Biochemist: The target is a thioredoxin family protein from Hydrogenimonas.

Target sequence: MKKIALLMMAAAFTLLAADFEWAKSYDSARKEAAQENKLVFVMFSQENCRMCNYMKDNVFEDETLANFITLHFVPVDIDINEETVPEGFKVLGTPTFYIVKPNGEHVGRAIVGGAKAPAFLKKLEEYVRTRNGHP

Starting minibinder: QDLNNLTDKQKEELKKALKKVRKKLKKEGYDLEGDVDVVAEELRKELPKELQGVNPNFLMAFVIQALVDPDGHLFFFNPVQ

Structural biologist: All structures and binding outcomes here are computed, and none has been checked by experiment.

Biochemist: Is the binder mutant E33D/L67R/V68A/H73E predicted to enhance binding?

Structural biologist: E33, L67 and V68 lie against target R109, V68 also touches and hydrogen-bonds to target K123, and H73 meets target A119. No, predicted binding falls sharply, with no reliable pose. Arginine may repel R109 and alanine may leave a gap, but the effects are inseparable. The starting design remains the reference.

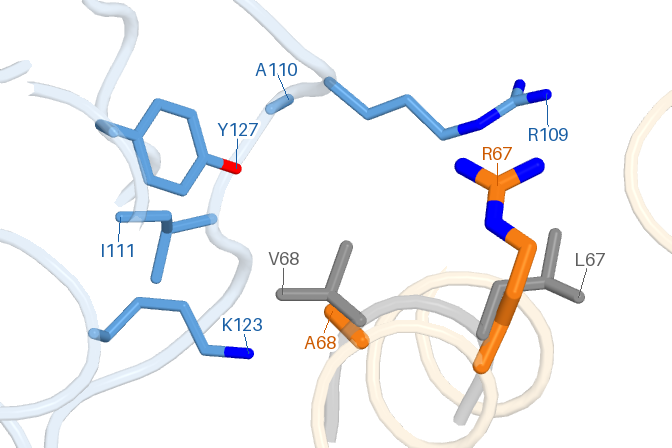
V68A and L67R near target R109, I111 and K123, with old side chains gray, new ones orange and target residues blue. Only one of the repeated predictions is pictured each time, with dashes for its possible hydrogen bonds; only those that persist from model to model count as bonds in the text.

Biochemist: Is modelled binding worse or better with F75E/F76G?

Structural biologist: In the binder's loop, F75 rests on target M51, G114, A115 and K116, while F76 only grazes the target. Neither; it is about unchanged, so the reference stays. E75 loses the ring's packing but keeps the backbone hydrogen bond to G114, and binder V80 loses contact with target I80. The backbone pairing may matter more than the ring.

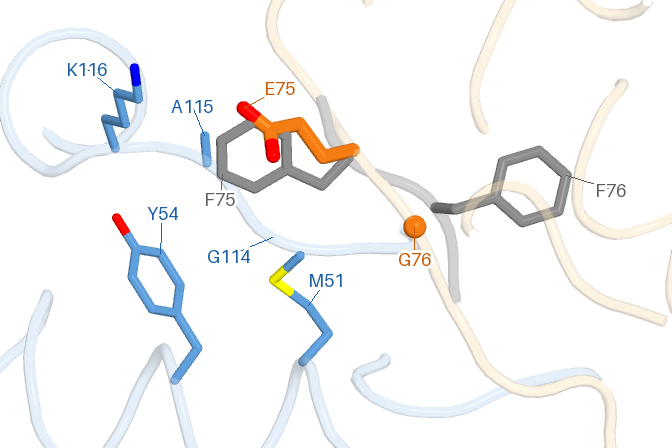
F75E and F76G beside target M51, G114 and K116.

Biochemist: Suppose someone swaps in A61H/F75Y. Would that be a predicted upgrade?

Structural biologist: A61, on the binder's third helix, touches target L92, and F75 covers the patch around target M51. No, a large downgrade, without a dependable pose. Histidine may crowd L92, or tyrosine's hydroxyl may fit poorly.

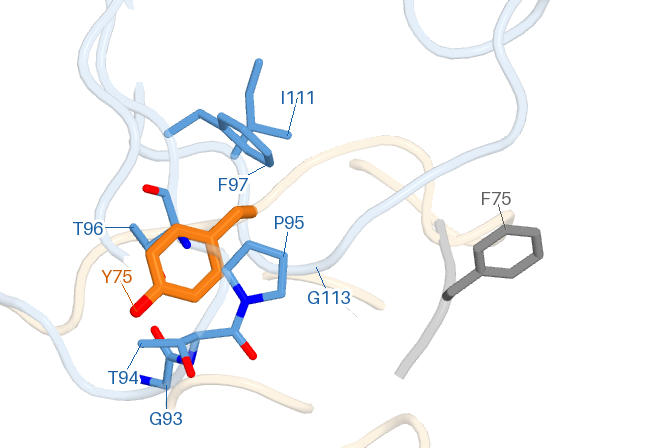
F75Y laid onto the reference's pose, near target T94, P95 and I111.

Biochemist: Is V68L/L74I bad news for predicted binding?

Structural biologist: V68 sits against target R109 and K123, and loop residue L74 against target I111. Yes, very bad news: no convincing complex emerges. Both substitutions stay hydrophobic, so shape is the likelier problem.

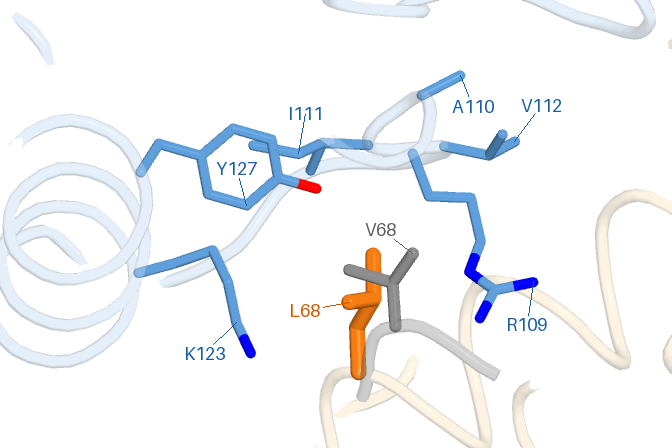
V68L near target R109, I111 and K123.

Biochemist: Does Q65V/H73N/L74Q/F76Y compromise modelled recognition?

Structural biologist: Q65 leans on target V112 and hydrogen-bonds to its backbone. H73 and L74 meet target A119 and I111, and F76 makes little contact. Yes, severely, leaving no trustworthy pose. Valine cannot make Q65's side-chain hydrogen bond, and glutamine is a more polar neighbour for I111; either could contribute.

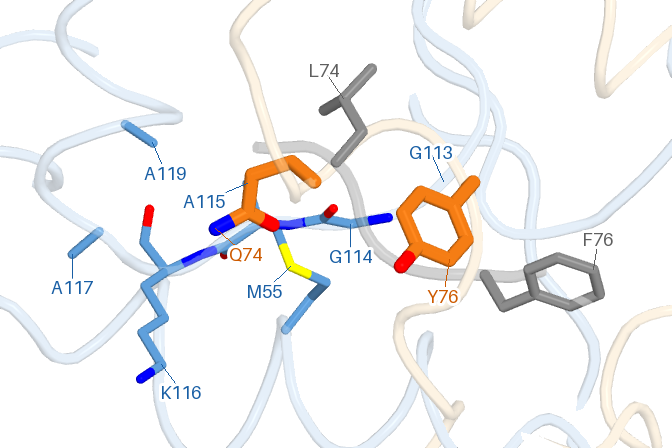
L74Q and F76Y laid onto the reference's pose, near target G114, K116 and A119.

Biochemist: Might A61Q/I64S/F76I/N78R be expected to bind more poorly?

Structural biologist: A61 and I64 contact target L92 and V112, and F76 is peripheral. N78 touches target C49 and hydrogen-bonds to the backbones of target N48 and T94. Yes, far poorer binding is expected, and the placement is uncertain. Serine gives up hydrophobic bulk, and arginine may be too long for N78's niche.

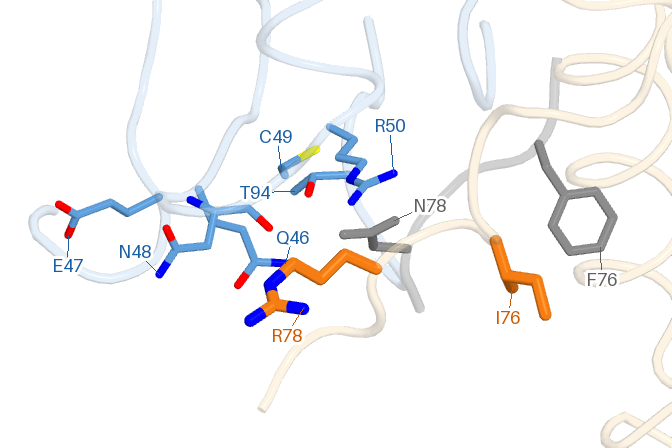
N78R and F76I near target N48, C49, R50 and T94.

Biochemist: Does N57S/F75I enhance computed binding?

Structural biologist: N57, in the third helix, rests on target L92, and F75 pairs with target G114. No, it greatly reduces it, and no firm pose is found. Isoleucine branches next to the backbone, which might disturb that pairing, though serine could also be responsible.

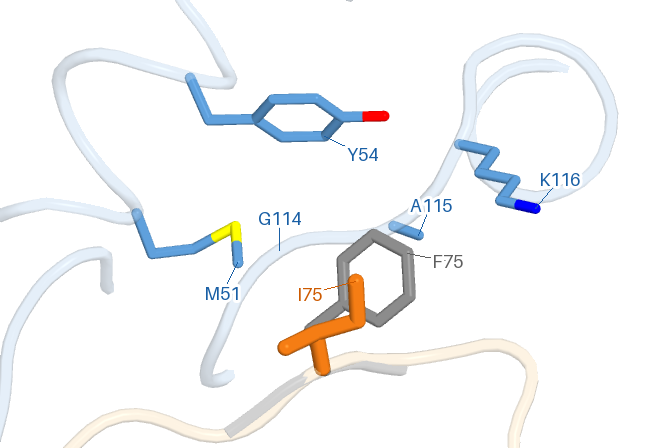
F75I beside target M51, G114 and A115.

Biochemist: Is predicted binding worse or better with L59I/Q65F/N78D/V80P?

Structural biologist: L59 has no steady target contact, Q65 bonds to target V112, and N78 sits by target C49. Binder V80 nestles among target I80, V91, L92 and G93, pairing with L92's backbone. Much worse, with no credible pose. Proline lacks a backbone NH and phenylalanine cannot replace Q65's hydrogen bond, so both are suspects.

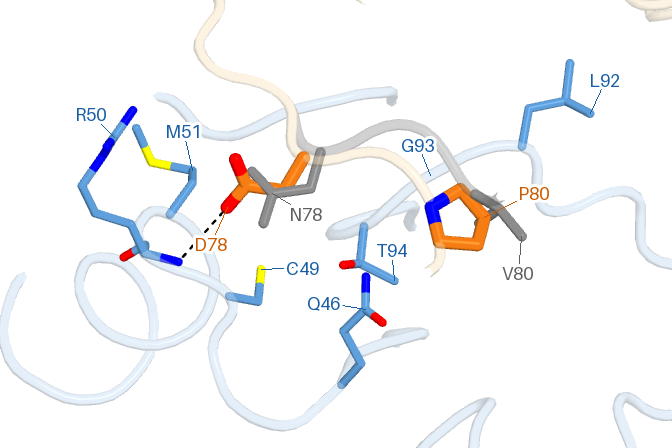
N78D and V80P near target C49, R50, L92 and T94.

Biochemist: Would swapping in A61L/F77W be a modelled upgrade?

Structural biologist: A61 faces target L92, and loop residue F77 lies across target V112 and G113. No, a steep downgrade, with no settled pose. Both replacements are larger and may overfill a close fit.

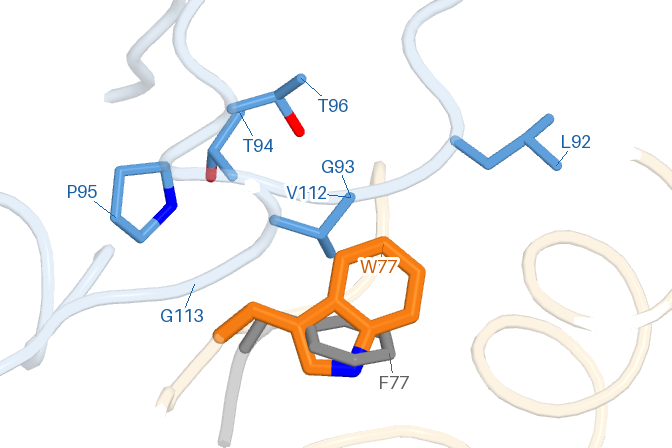
F77W near target T94, V112 and G113.

Biochemist: And is L67A/F77N bad news in the predictions?

Structural biologist: L67 leans on target R109, and F77 on target V112 and G113. Yes, very bad news; the binder cannot be placed reliably. Both side chains shrink, probably giving up useful packing.

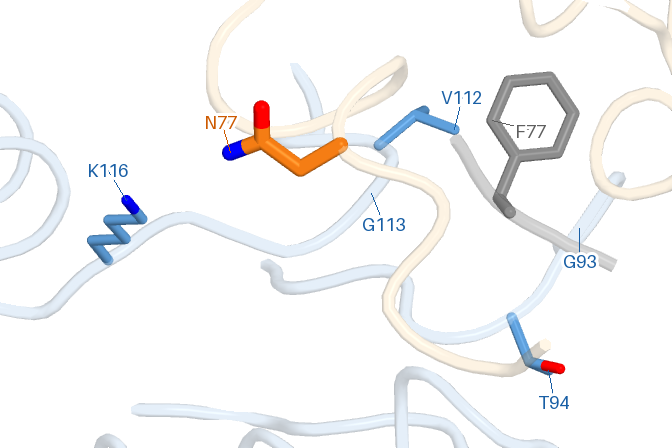
F77N laid onto the reference's pose, near target V112 and G113.

Biochemist: Does E33D/L67F compromise predicted recognition?

Structural biologist: E33, in a loop, and L67, on the third helix, both touch target R109. No, recognition is about the same, and the reference stays. D33 hydrogen-bonds to R109 through a backbone contact, and F67 still lies against it. Elsewhere, binder N78 loses its bond to target N48, and binder V80 its contact with target I80. Gains and losses may cancel.

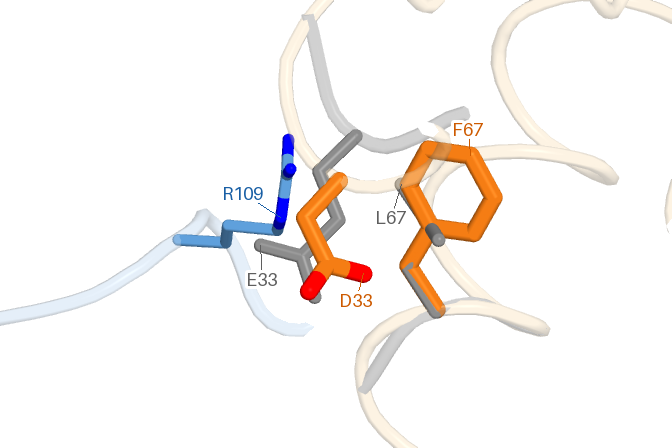
E33D and L67F beside target R109.

Biochemist: Might L67Q/N78D be expected to bind more poorly?

Structural biologist: L67 contacts target R109, while N78 touches target C49 and bonds to the backbones of N48 and T94. No, it should bind better, and it becomes the reference. Q67 stays against R109, although binder V68 no longer packs against target K123. D78 keeps C49 and T94 but trades N48 for the backbone of target R50. A carboxylate plausibly suits the exposed NH groups at that helix's start. Neither substitution is isolated, and N78D also appears in the much poorer mutant containing V80P.

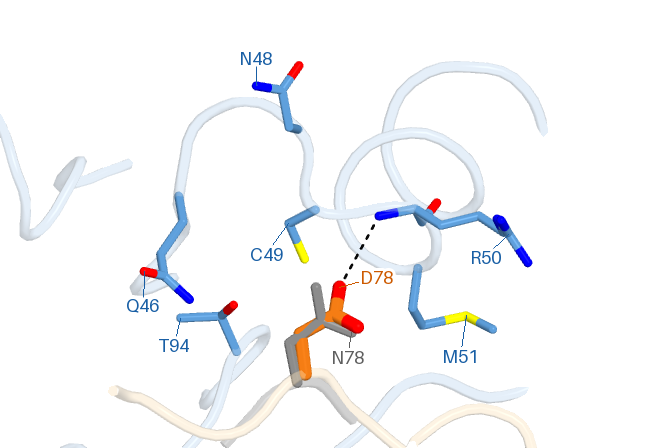
N78D near target N48, C49, R50 and T94.

Biochemist: Does F75I/F76V enhance predicted binding over this reference?

Structural biologist: F75 now reaches target Y54 as well as M51 and G114 to K116, while F76 skims target M51 and G113. No, it reduces binding greatly, with no reliable pose. Both mutants containing I75 fare badly, strengthening the suspicion about branching near the backbone.

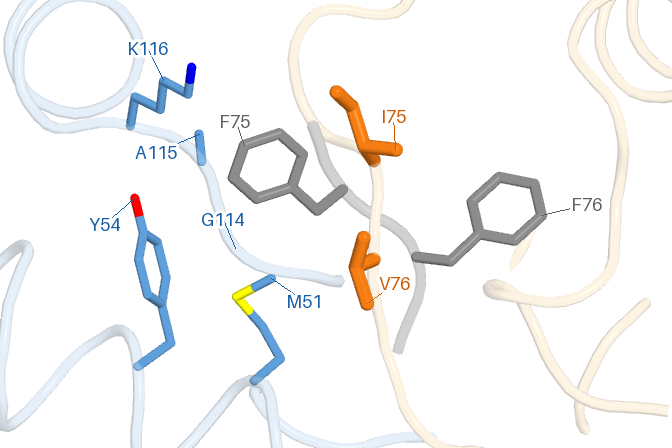
F75I and F76V beside target M51, Y54 and G114.

Biochemist: Is computed binding worse or better with D8E/K45A/F75L/F76M?

Structural biologist: D8 and K45, in the first and second helices, have no lasting target contacts. F75 covers the target's M51 patch, with F76 at the margin. Better, and this mutant becomes the reference. L75 keeps target M51, G114 and A115 and the backbone bond, but loses Y54 and K116. M76 stays marginal, and E8 and A45 gain no steady contacts. Leucine branches farther out than isoleucine, which may explain its acceptance, but the contacts don't explain the gain.

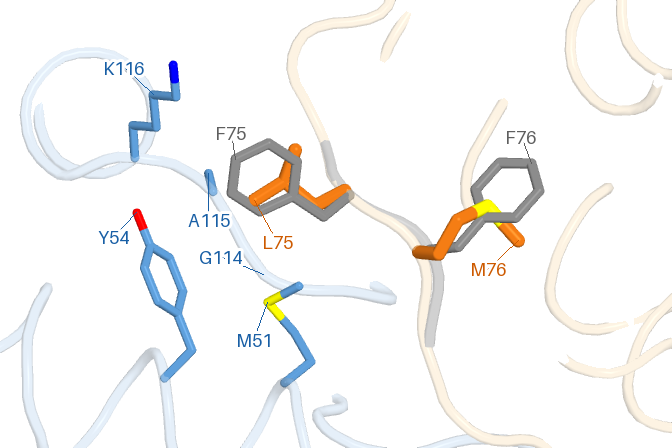
F75L and F76M beside target M51, G114 and A115.

Biochemist: Suppose V21I/M76G goes in. Would that be a predicted upgrade?

Structural biologist: V21, in the first helix, makes no steady target contact, and M76 brushes target M51, G113 and G114. Yes, an upgrade, and the new reference. I21 likewise lacks steady contacts and G76 hardly meets the target, but binder V68 gains contact with target I111. Glycine may let the loop settle, though G76 brings no net gain alongside E75, and I21 could contribute.

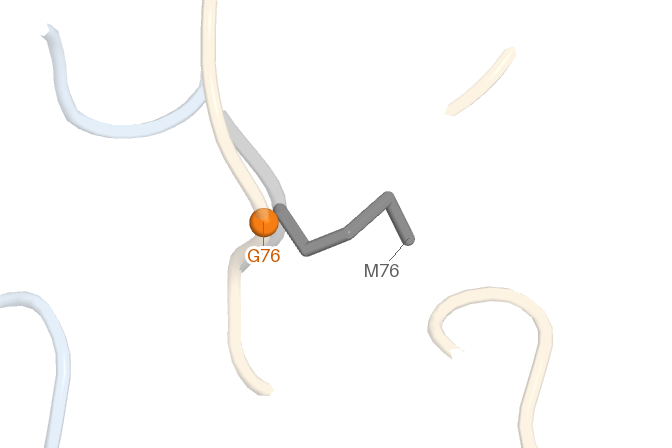
M76G, with no target residue close enough to be drawn.

Biochemist: Is F77Y/D78N/P79S/V80S bad news for modelled binding?

Structural biologist: F77 lies on target V112, D78 bonds to target R50 and T94, P79's backbone bonds to target Q46, and V80 sits by target I80, V91 and L92. Yes, very bad news, with no convincing pose. Serines would loosen the loop and remove hydrophobic packing, although the cause isn't isolated.

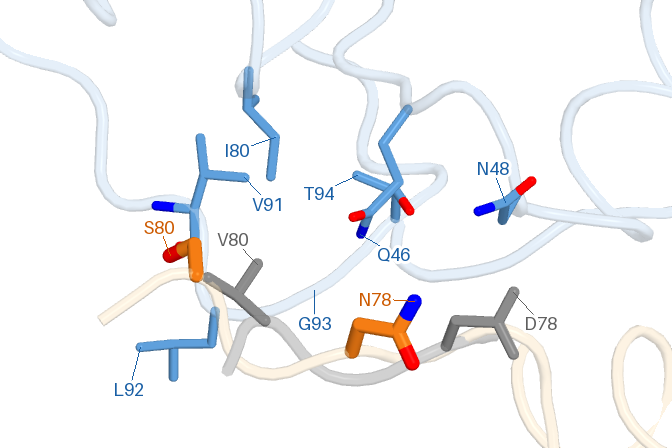
V80S and D78N near target Q46, I80, L92 and T94.

Biochemist: Which design comes out best overall?

Structural biologist: The current reference, carrying D8E/V21I/K45A/L67Q/F75L/F76G/N78D. Its predicted binding is far better than the starting design's, and its interface is modelled with confidence.

Final sequence: QDLNNLTEKQKEELKKALKKIRKKLKKEGYDLEGDVDVVAEELRAELPKELQGVNPNFLMAFVIQAQVDPDGHLLGFDPVQ

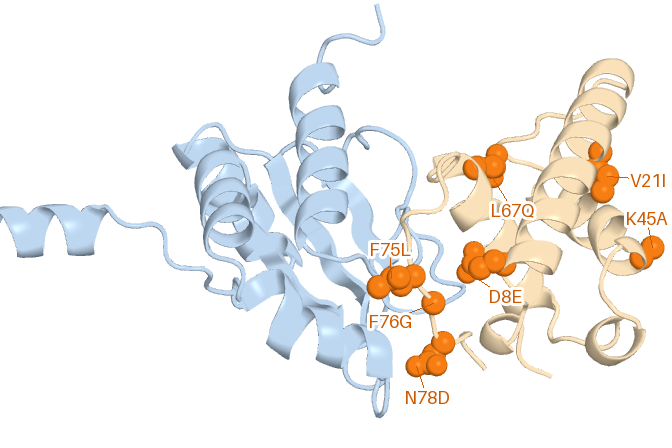
The whole final complex, with the target pale blue, the binder pale orange and side chains that differ from the start as orange spheres.

Biochemist: What does this target want from a binder?

Structural biologist: The predictions favor a loop that pairs backbone to backbone with the target: binder L75 with G114, D78 with T94, and V80 with L92. They favor leucine at 75 beside target M51, glycine at 76, phenylalanine at 77 over target V112, aspartate at 78 by target R50's backbone, and valine at 80 for the hydrophobic patch. Binder H73 and L74 cover target A119 and I111.

On the binder's third helix, N57, M60 and a small A61 meet target L92, while I64 and the hydrogen-bonding Q65 hold target V112. Q67 and V68 lie against target R109, which forms a salt bridge with binder E33.

The predictions disfavor mutants with added bulk at binder position 61, isoleucine at 75, arginine at 67 or 78, or replacements of Q65, V68, L74, F77 or V80. Every mutant combines substitutions, so these warnings about single positions remain inferences.